A minibinder for an Arachis TPR domain protein

Our starting design was a 66-residue minibinder with three helices, modelled against the At2g35280-like TPR domain-containing protein from Arachis. Every structure here was computed, and every verdict on binding is a prediction drawn from a modelled interface rather than a measurement.

Target sequence: MHQQGRNFLARCRQSGHLEILFRDAVSDLFLGGCHFAGMEMMHAVAAHGHSAAQYTVSMMLMLGDDVEAKNKGLETFRGLEAVGSLTICKLVFRDVIQGSWTHLRHVPVLNGENLVCVSHACPSRGNMGAIYHHQRYGRGWHVNDGDGGAAHIPCVHCRADYKLILFVHLFDS

Starting binder: SPFRDSPKFRRLLRRFLRLYRRWKAGQISFLEFEDEADAAIEASGLSEEEAEELVDEFLERIARMR

Backbone model:
Amino acid sequence: MHQQGRNFLARCRQSGHLEILFRDAVSDLFLGGCHFAGMEMMHAVAAHGHSAAQYTVSMMLMLGDDVEAKNKGLETFRGLEAVGSLTICKLVFRDVIQGSWTHLRHVPVLNGENLVCVSHACPSRGNMGAIYHHQRYGRGWHVNDGDGGAAHIPCVHCRADYKLILFVHLFDS
Amino acid sequence: SPFRDSPKFRRLLRRFLRLYRRWKAGQISFLEFEDEADAAIEASGLSEEEAEELVDEFLERIARMR
Repeated sequence: MHQQGRNFLARCRQSGHLEILFRDAVSDLFLGGCHFAGMEMMHAVAAHGHSAAQYTVSMMLMLGDDVEAKNKGLETFRGLEAVGSLTICKLVFRDVIQGSWTHLRHVPVLNGENLVCVSHACPSRGNMGAIYHHQRYGRGWHVNDGDGGAAHIPCVHCRADYKLILFVHLFDS
Repeated sequence: SPFRDSPKFRRLLRRFLRLYRRWKAGQISFLEFEDEADAAIEASGLSEEEAEELVDEFLERIARMR
């Protein structure tokens, strides 16, 4: 039995300081810090209810190679989608990295081999394919669509891939 | 606050910062960092208000390190 929960993070949440820990984790993950410590902190902050941390964990898990991790990321994605917080979480994350984008490290990559949607029969997948291969066919779709394009995508896996494209493009800016 | 000006506060804050650096260096896990921080608060007999003051100053310090 743990003592009344972990007191340190509970105190951080009560004081409104989880945002400091979120920014610290982002710095470790993408600005040259200790990547493992960054993932540890991001998971911990997400578990204590920080929505942008939940968003970041969701995106990073879905981009990985492990099927169980990808499914966990998708589950988190569906939760954020259901409460309508995906757009604001992306903007919060963008705000943290935008001032430092020329110093980014460990930039995430999305390509045809790590997509969440693996069904070639899915009608939505054709449009996403053009976006994923923008370098070969130009830059593909512009990201100024925001979340408007996702509303027309009935497949949850393709909606996740669309949001992953938006997430990865934050690192190109 | 009299606590924030005390030598006890300064020693505890330095301990928190050393734990943080050890965690960032990969010497301890985040769970170990949390356990040690909580243990330091409990062993020092801090009130809840004093513990909150210590954590607040620690967080302000790491925010300035960015």

The binder sat against a mostly helical surface. Its first helix faced the target's Asp24, Asp28, Ala37, Glu40 and Met41. Its second ran from that patch to the target's Asn7, Phe8 and Leu9, and its third passed over Phe8, Arg11, Cys12, His17, Ile20 and Leu21. A script chose the changes, making each on the best design so far, the current lead.

1. Predicted affinity for the target after E48D was essentially unchanged. Glu48, in the binder's third helix, formed a salt bridge with the target's Arg11, and the shorter aspartate did the same. Either acid apparently served, and the starting design remained the current lead.

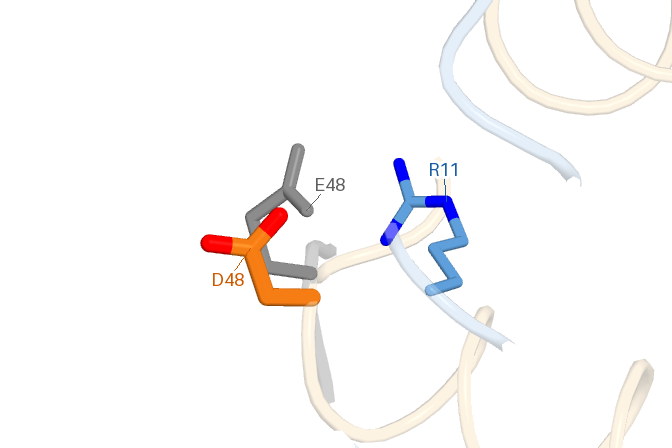
E48D beside the target's Arg11, with the old side chain gray, the new one orange and target residues blue. Only one of the repeated predictions is pictured each time, with dashes for its possible hydrogen bonds; the text counts only contacts that most of the models share.

2. With F30V, the target was predicted to be held more weakly. In the binder's second helix, Phe30 lay against the target's Leu9, Glu40, Met41 and Ala44. Valine kept a backbone hydrogen bond to Glu40 but reached only that residue. The lost nonpolar contact probably cost this design, and the change was set aside.

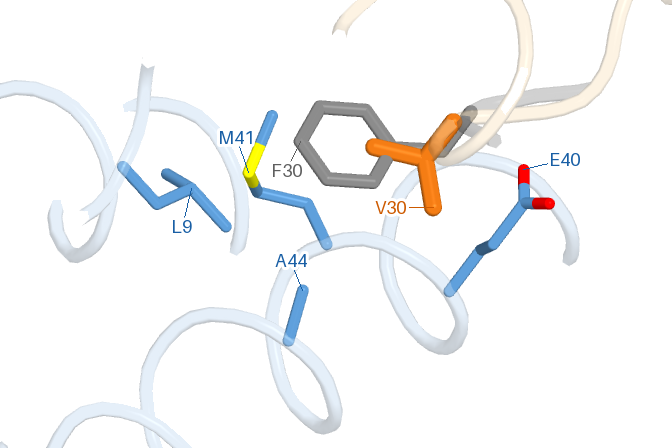
F30V with the target's Leu9, Glu40, Met41 and Ala44.

3. Modelled binding, given I62K, dropped. Ile62, in the binder's third helix, rested on the target's Ile20, one greasy side chain against another. With lysine the complex could not be placed reliably, so we could only infer that a charge suited this spot poorly. Isoleucine stayed.

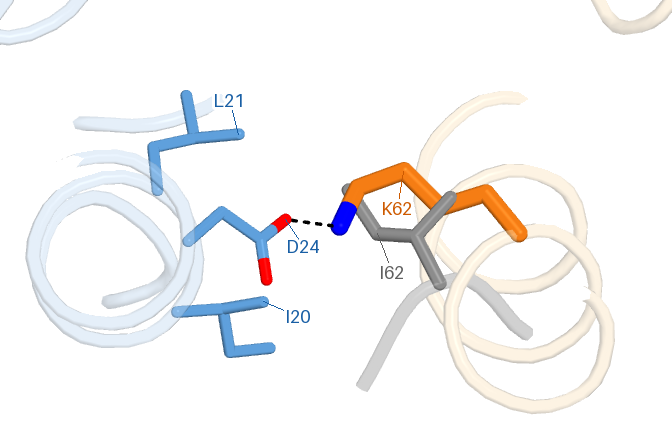
I62K with the target's Ile20, Leu21 and Asp24.

4. Next came I62S, a far looser predicted binder than the current lead. Serine was small and polar where isoleucine had covered the target's Ile20, and again no dependable arrangement emerged. Both substitutions suggested a need for nonpolar bulk here, and we kept Ile62.

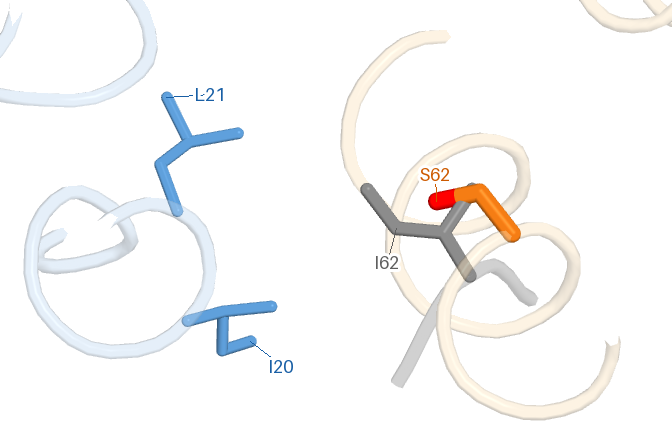
I62S with the target's Ile20 and Leu21.

5. When we introduced D38E, predicted binding held steady. Asp38, in the binder's second helix, hydrogen-bonded to the backbone of the target's Asn7 and Phe8. The longer glutamate gave up the Asn7 bond but touched Arg6 and formed a salt bridge with Arg11. Gains and losses seemed to cancel, and aspartate stayed.

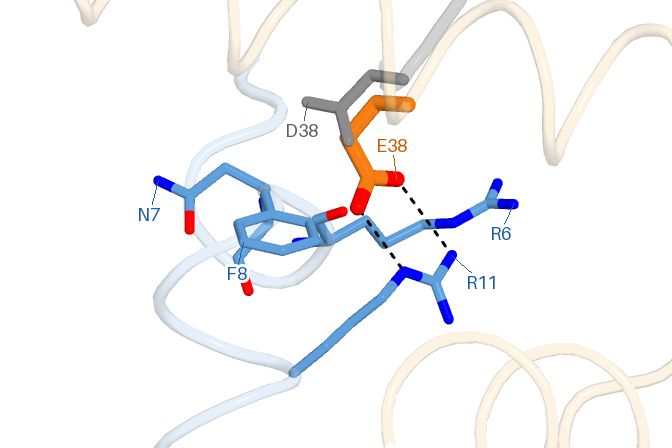
D38E with the target's Arg6, Asn7, Phe8 and Arg11.

6. The binder bearing E34S was expected to stick less well than the current lead. Glu34, also in the second helix, lay along the target's Phe8 and Leu9, whereas serine met only Gly5. Glutamate's carbon stem had probably supplied useful cover for those nonpolar residues, so it was retained.

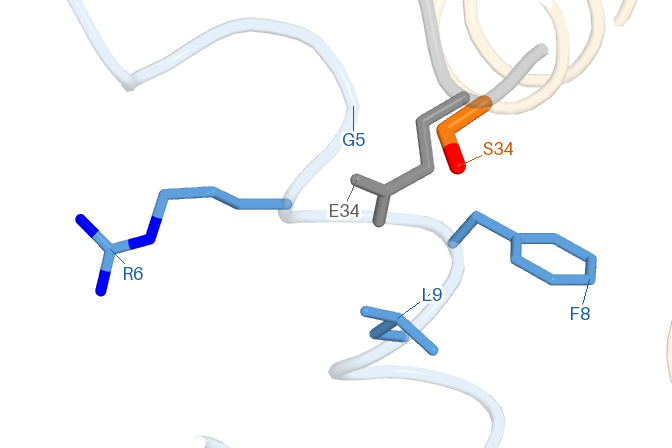
E34S with the target's Gly5, Arg6, Phe8 and Leu9.

7. Computed affinity after F33I was sharply reduced. The binder's Phe33, in the second helix, met the target's Phe8 as one aromatic ring against another. Isoleucine left the binding geometry uncertain. It was still hydrophobic, which suggested that the ring's shape or reach mattered, and Phe33 stayed.

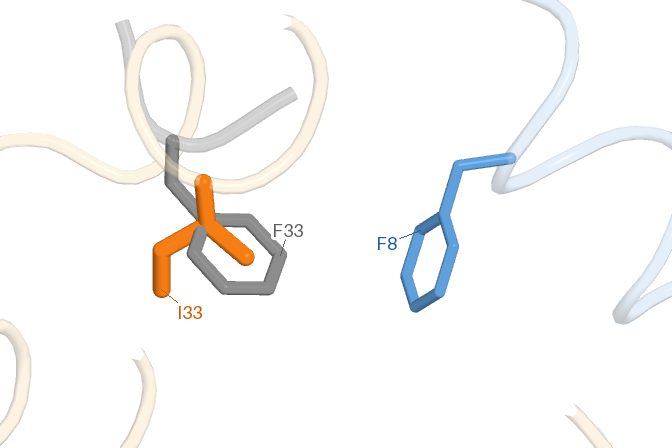
F33I with the target's Phe8.

8. With L59A, the target was predicted to be held far more tightly. Leu59, in the binder's third helix, had touched the target's Cys12, His17, Ile20 and Leu21, while alanine touched only His17. Elsewhere, however, the binder's Phe16 now reached Phe8, Val55 reached Cys12, and Ile62 reached the target's Asp24. Leucine may have been propping the surfaces apart, so that trimming it let its neighbours settle. This design became the current lead.

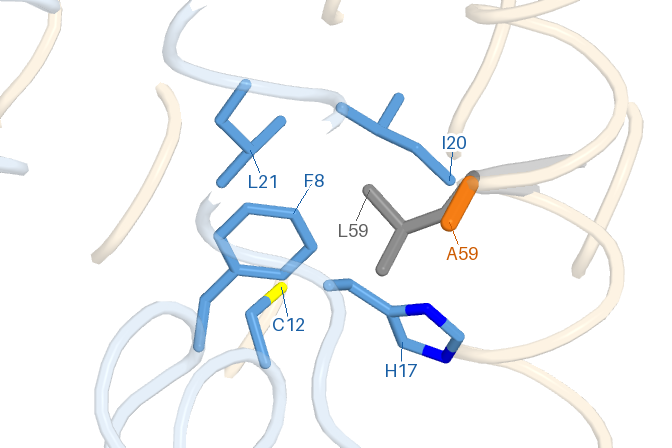
L59A with the target's Phe8, Cys12, His17, Ile20 and Leu21.

9. Predicted binding, given R22A, stayed level. Neither arginine nor alanine at this position in the binder's first helix made lasting contact with the target, which likely explained the indifference. The change was not carried forward.

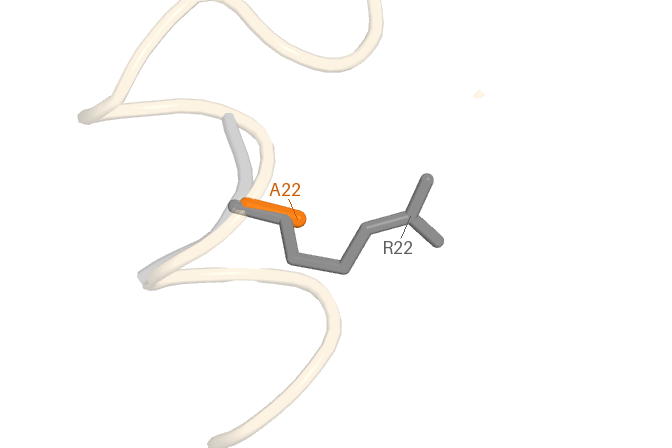
R22A, with no target residue close enough to be drawn.

10. We then evaluated V55D, a far looser binder than the current lead in the model. Val55, in the binder's third helix, fitted against the target's Arg11 and Cys12. Aspartate formed a salt bridge with Arg11, as did the binder's Asp38, but Glu48 lost its own and Phe16 left the target's Phe8. New charge pairs apparently could not replace a snug nonpolar fit, and valine stayed.

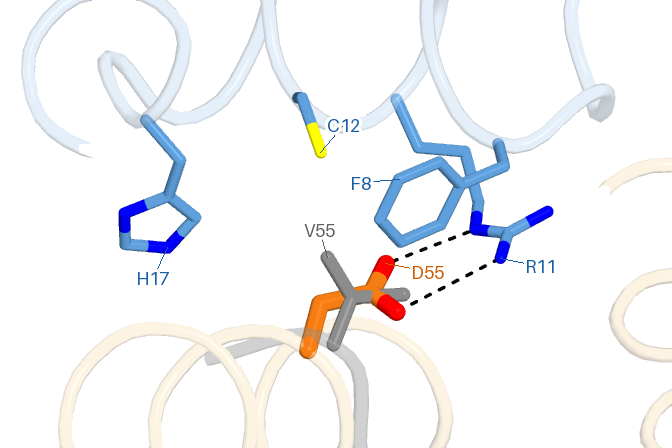
V55D with the target's Phe8, Arg11, Cys12 and His17.

11. Introducing K24Y gave much looser predicted binding. Lys24, in the binder's first helix, formed salt bridges with the target's Asp24 and Asp28. Tyrosine yielded no trustworthy model of the complex, plausibly because a bulky neutral ring could not complement that acidic patch. We kept lysine.

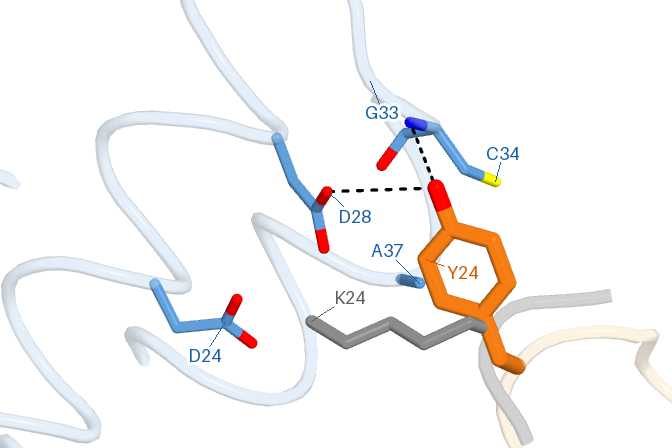
K24Y with the target's Asp24, Asp28, Gly33, Cys34 and Ala37.

12. The binder bearing F58Q was predicted to stick far worse than the current lead. From the third helix, Phe58 offered another ring to the target's Phe8. With polar glutamine, the binder's position was in doubt. As in round 7, removing an aromatic partner of Phe8 seemed costly, and the change was dropped.

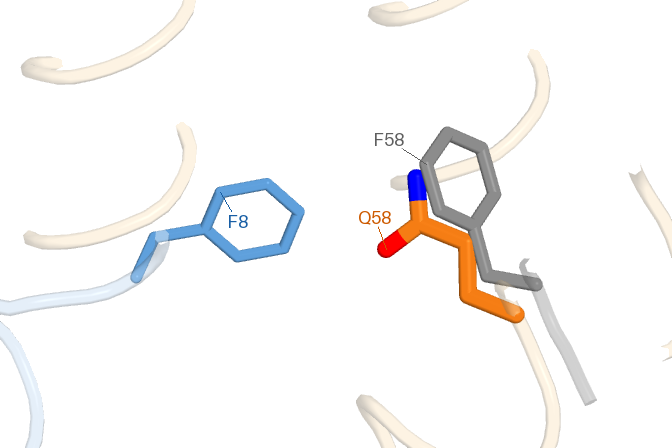
F58Q with the target's Phe8.

13. Predicted affinity after E34Y was greatly reduced. In the current lead, the binder's Glu34 touched the target's Phe8 and hydrogen-bonded to the backbone of Leu9. Tyrosine gave no reliable placement. With serine perhaps too short and tyrosine too bulky, and neither acidic, glutamate looked the best match and remained.

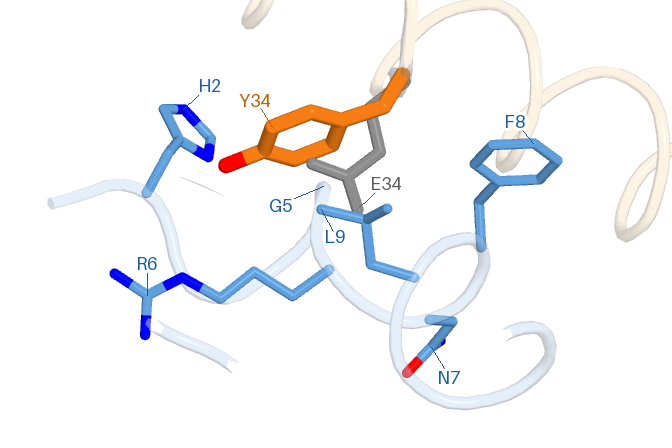
E34Y with the target's His2, Gly5, Arg6, Asn7, Phe8 and Leu9.

14. With A63L, the target was expected to be held more weakly. Ala63, late in the binder's third helix, sat against the target's Ile20, yet the larger leucine only grazed it. The extra bulk probably fitted this close approach poorly, and alanine stayed.

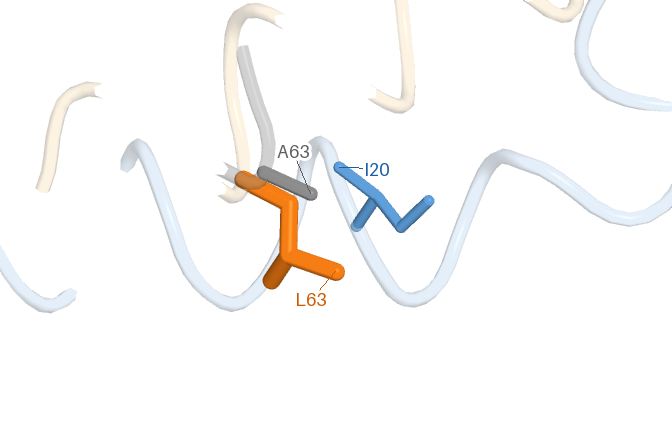
A63L with the target's Ile20.

15. Modelled binding, given W23F, rose. Trp23, in the binder's first helix, lay on the target's Ala37 and Met41 and hydrogen-bonded to Glu40. Phenylalanine lost that bond but kept the nonpolar contacts, and the binder's Tyr20 now reached Met41. The smaller ring may simply have fitted better. The current lead now carried L59A+W23F.

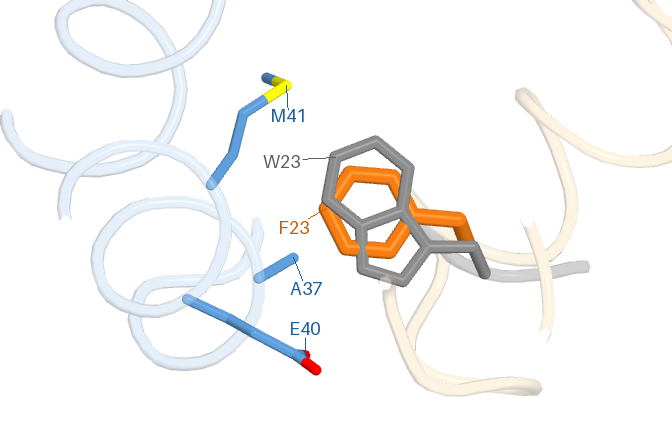
W23F with the target's Ala37, Glu40 and Met41.

16. Next was I41V, predicted to bind about as tightly as the current lead. The binder's Ile41, in the second helix, only brushed the target's Arg11, and valine did likewise. One carbon seemed to matter little at this edge of the interface, so isoleucine remained.

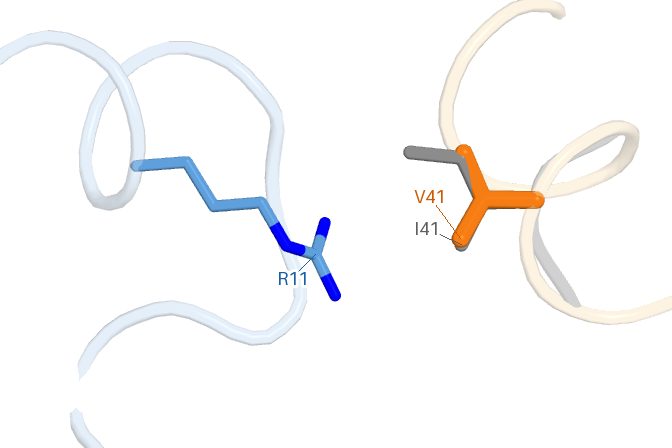
I41V with the target's Arg11.

17. When we introduced F30V on the current lead, we saw tighter predicted binding. Valine again gave up the target's Leu9 and Ala44 and kept the backbone bond to Glu40, but unlike in round 2 it also held on to Met41. The binder's Ala37 and Asp38 gained contact with the target's Phe8. The earlier changes had apparently altered how the helices could seat, and L59A+W23F+F30V became the current lead.

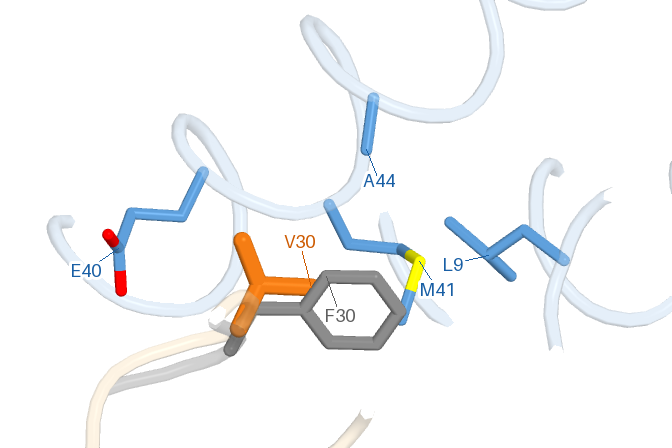
F30V with the target's Leu9, Glu40, Met41 and Ala44.

18. The binder bearing F16Y was predicted to stick about as well as the current lead. Either ring, from the binder's first helix, met the target's Phe8, although with tyrosine the binder's Ala37 and Asp38 no longer rested against it. The hydroxyl offered no evident benefit, and Phe16 stayed.

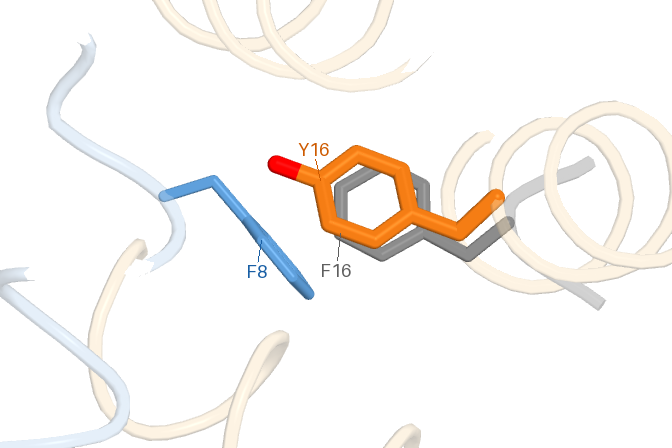
F16Y with the target's Phe8.

19. Computed affinity after F23W was sharply reduced. Tryptophan kept the contacts with the target's Ala37 and Met41 and restored the hydrogen bond to Glu40, but the binder's Val30 lost Met41. That contact had also been missing in round 2, when Val30 was likewise paired with Trp23. Valine therefore seemed to depend on the smaller ring at position 23, and Phe23 remained.

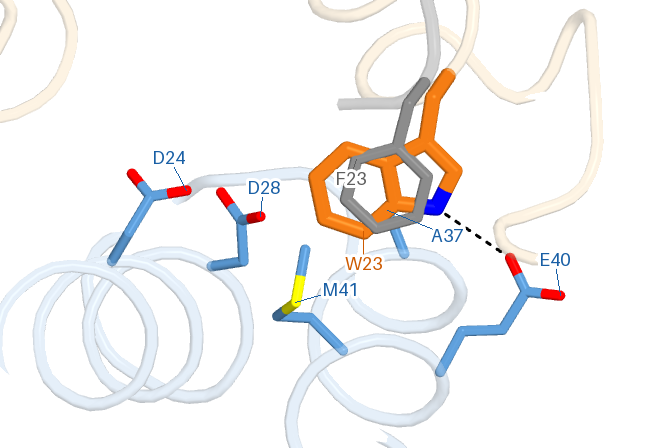
F23W with the target's Asp24, Asp28, Ala37, Glu40 and Met41.

The best design overall carried L59A+W23F+F30V. Its interface was modelled with confidence, and it was predicted to bind far better than the starting design.

Final binder: SPFRDSPKFRRLLRRFLRLYRRFKAGQISVLEFEDEADAAIEASGLSEEEAEELVDEFAERIARMR

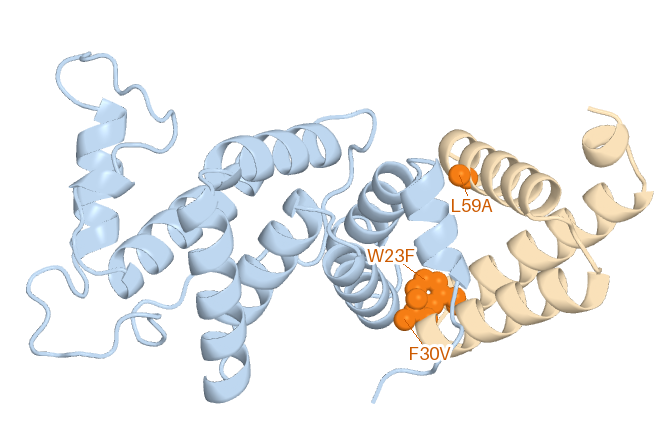
The final complex, with the target pale blue, the binder pale orange and the side chains that differ from the start as orange spheres.

So what did this target want? The predictions favored aromatic rings around its Phe8, with phenylalanine at binder positions 33 and 58 and either phenylalanine or tyrosine at 16. They favored nonpolar Val55 against the target's Arg11 and Cys12, and Ile62 against its Ile20. Among the binder's charged residues, they favored Lys24 facing the target's Asp24 and Asp28, and Glu34 beside Leu9, while either acid served at 38 and 48.

Elsewhere the predictions favored smaller side chains: alanine at binder positions 59 and 63, and phenylalanine over tryptophan at 23, facing the target's Ala37 and Met41. Valine at 30 helped only in the design that already had Phe23 and Ala59. The things to avoid were polar replacements at 55, 58 and 62, tyrosine at 24 or 34, and extra bulk where the helices came close to the target.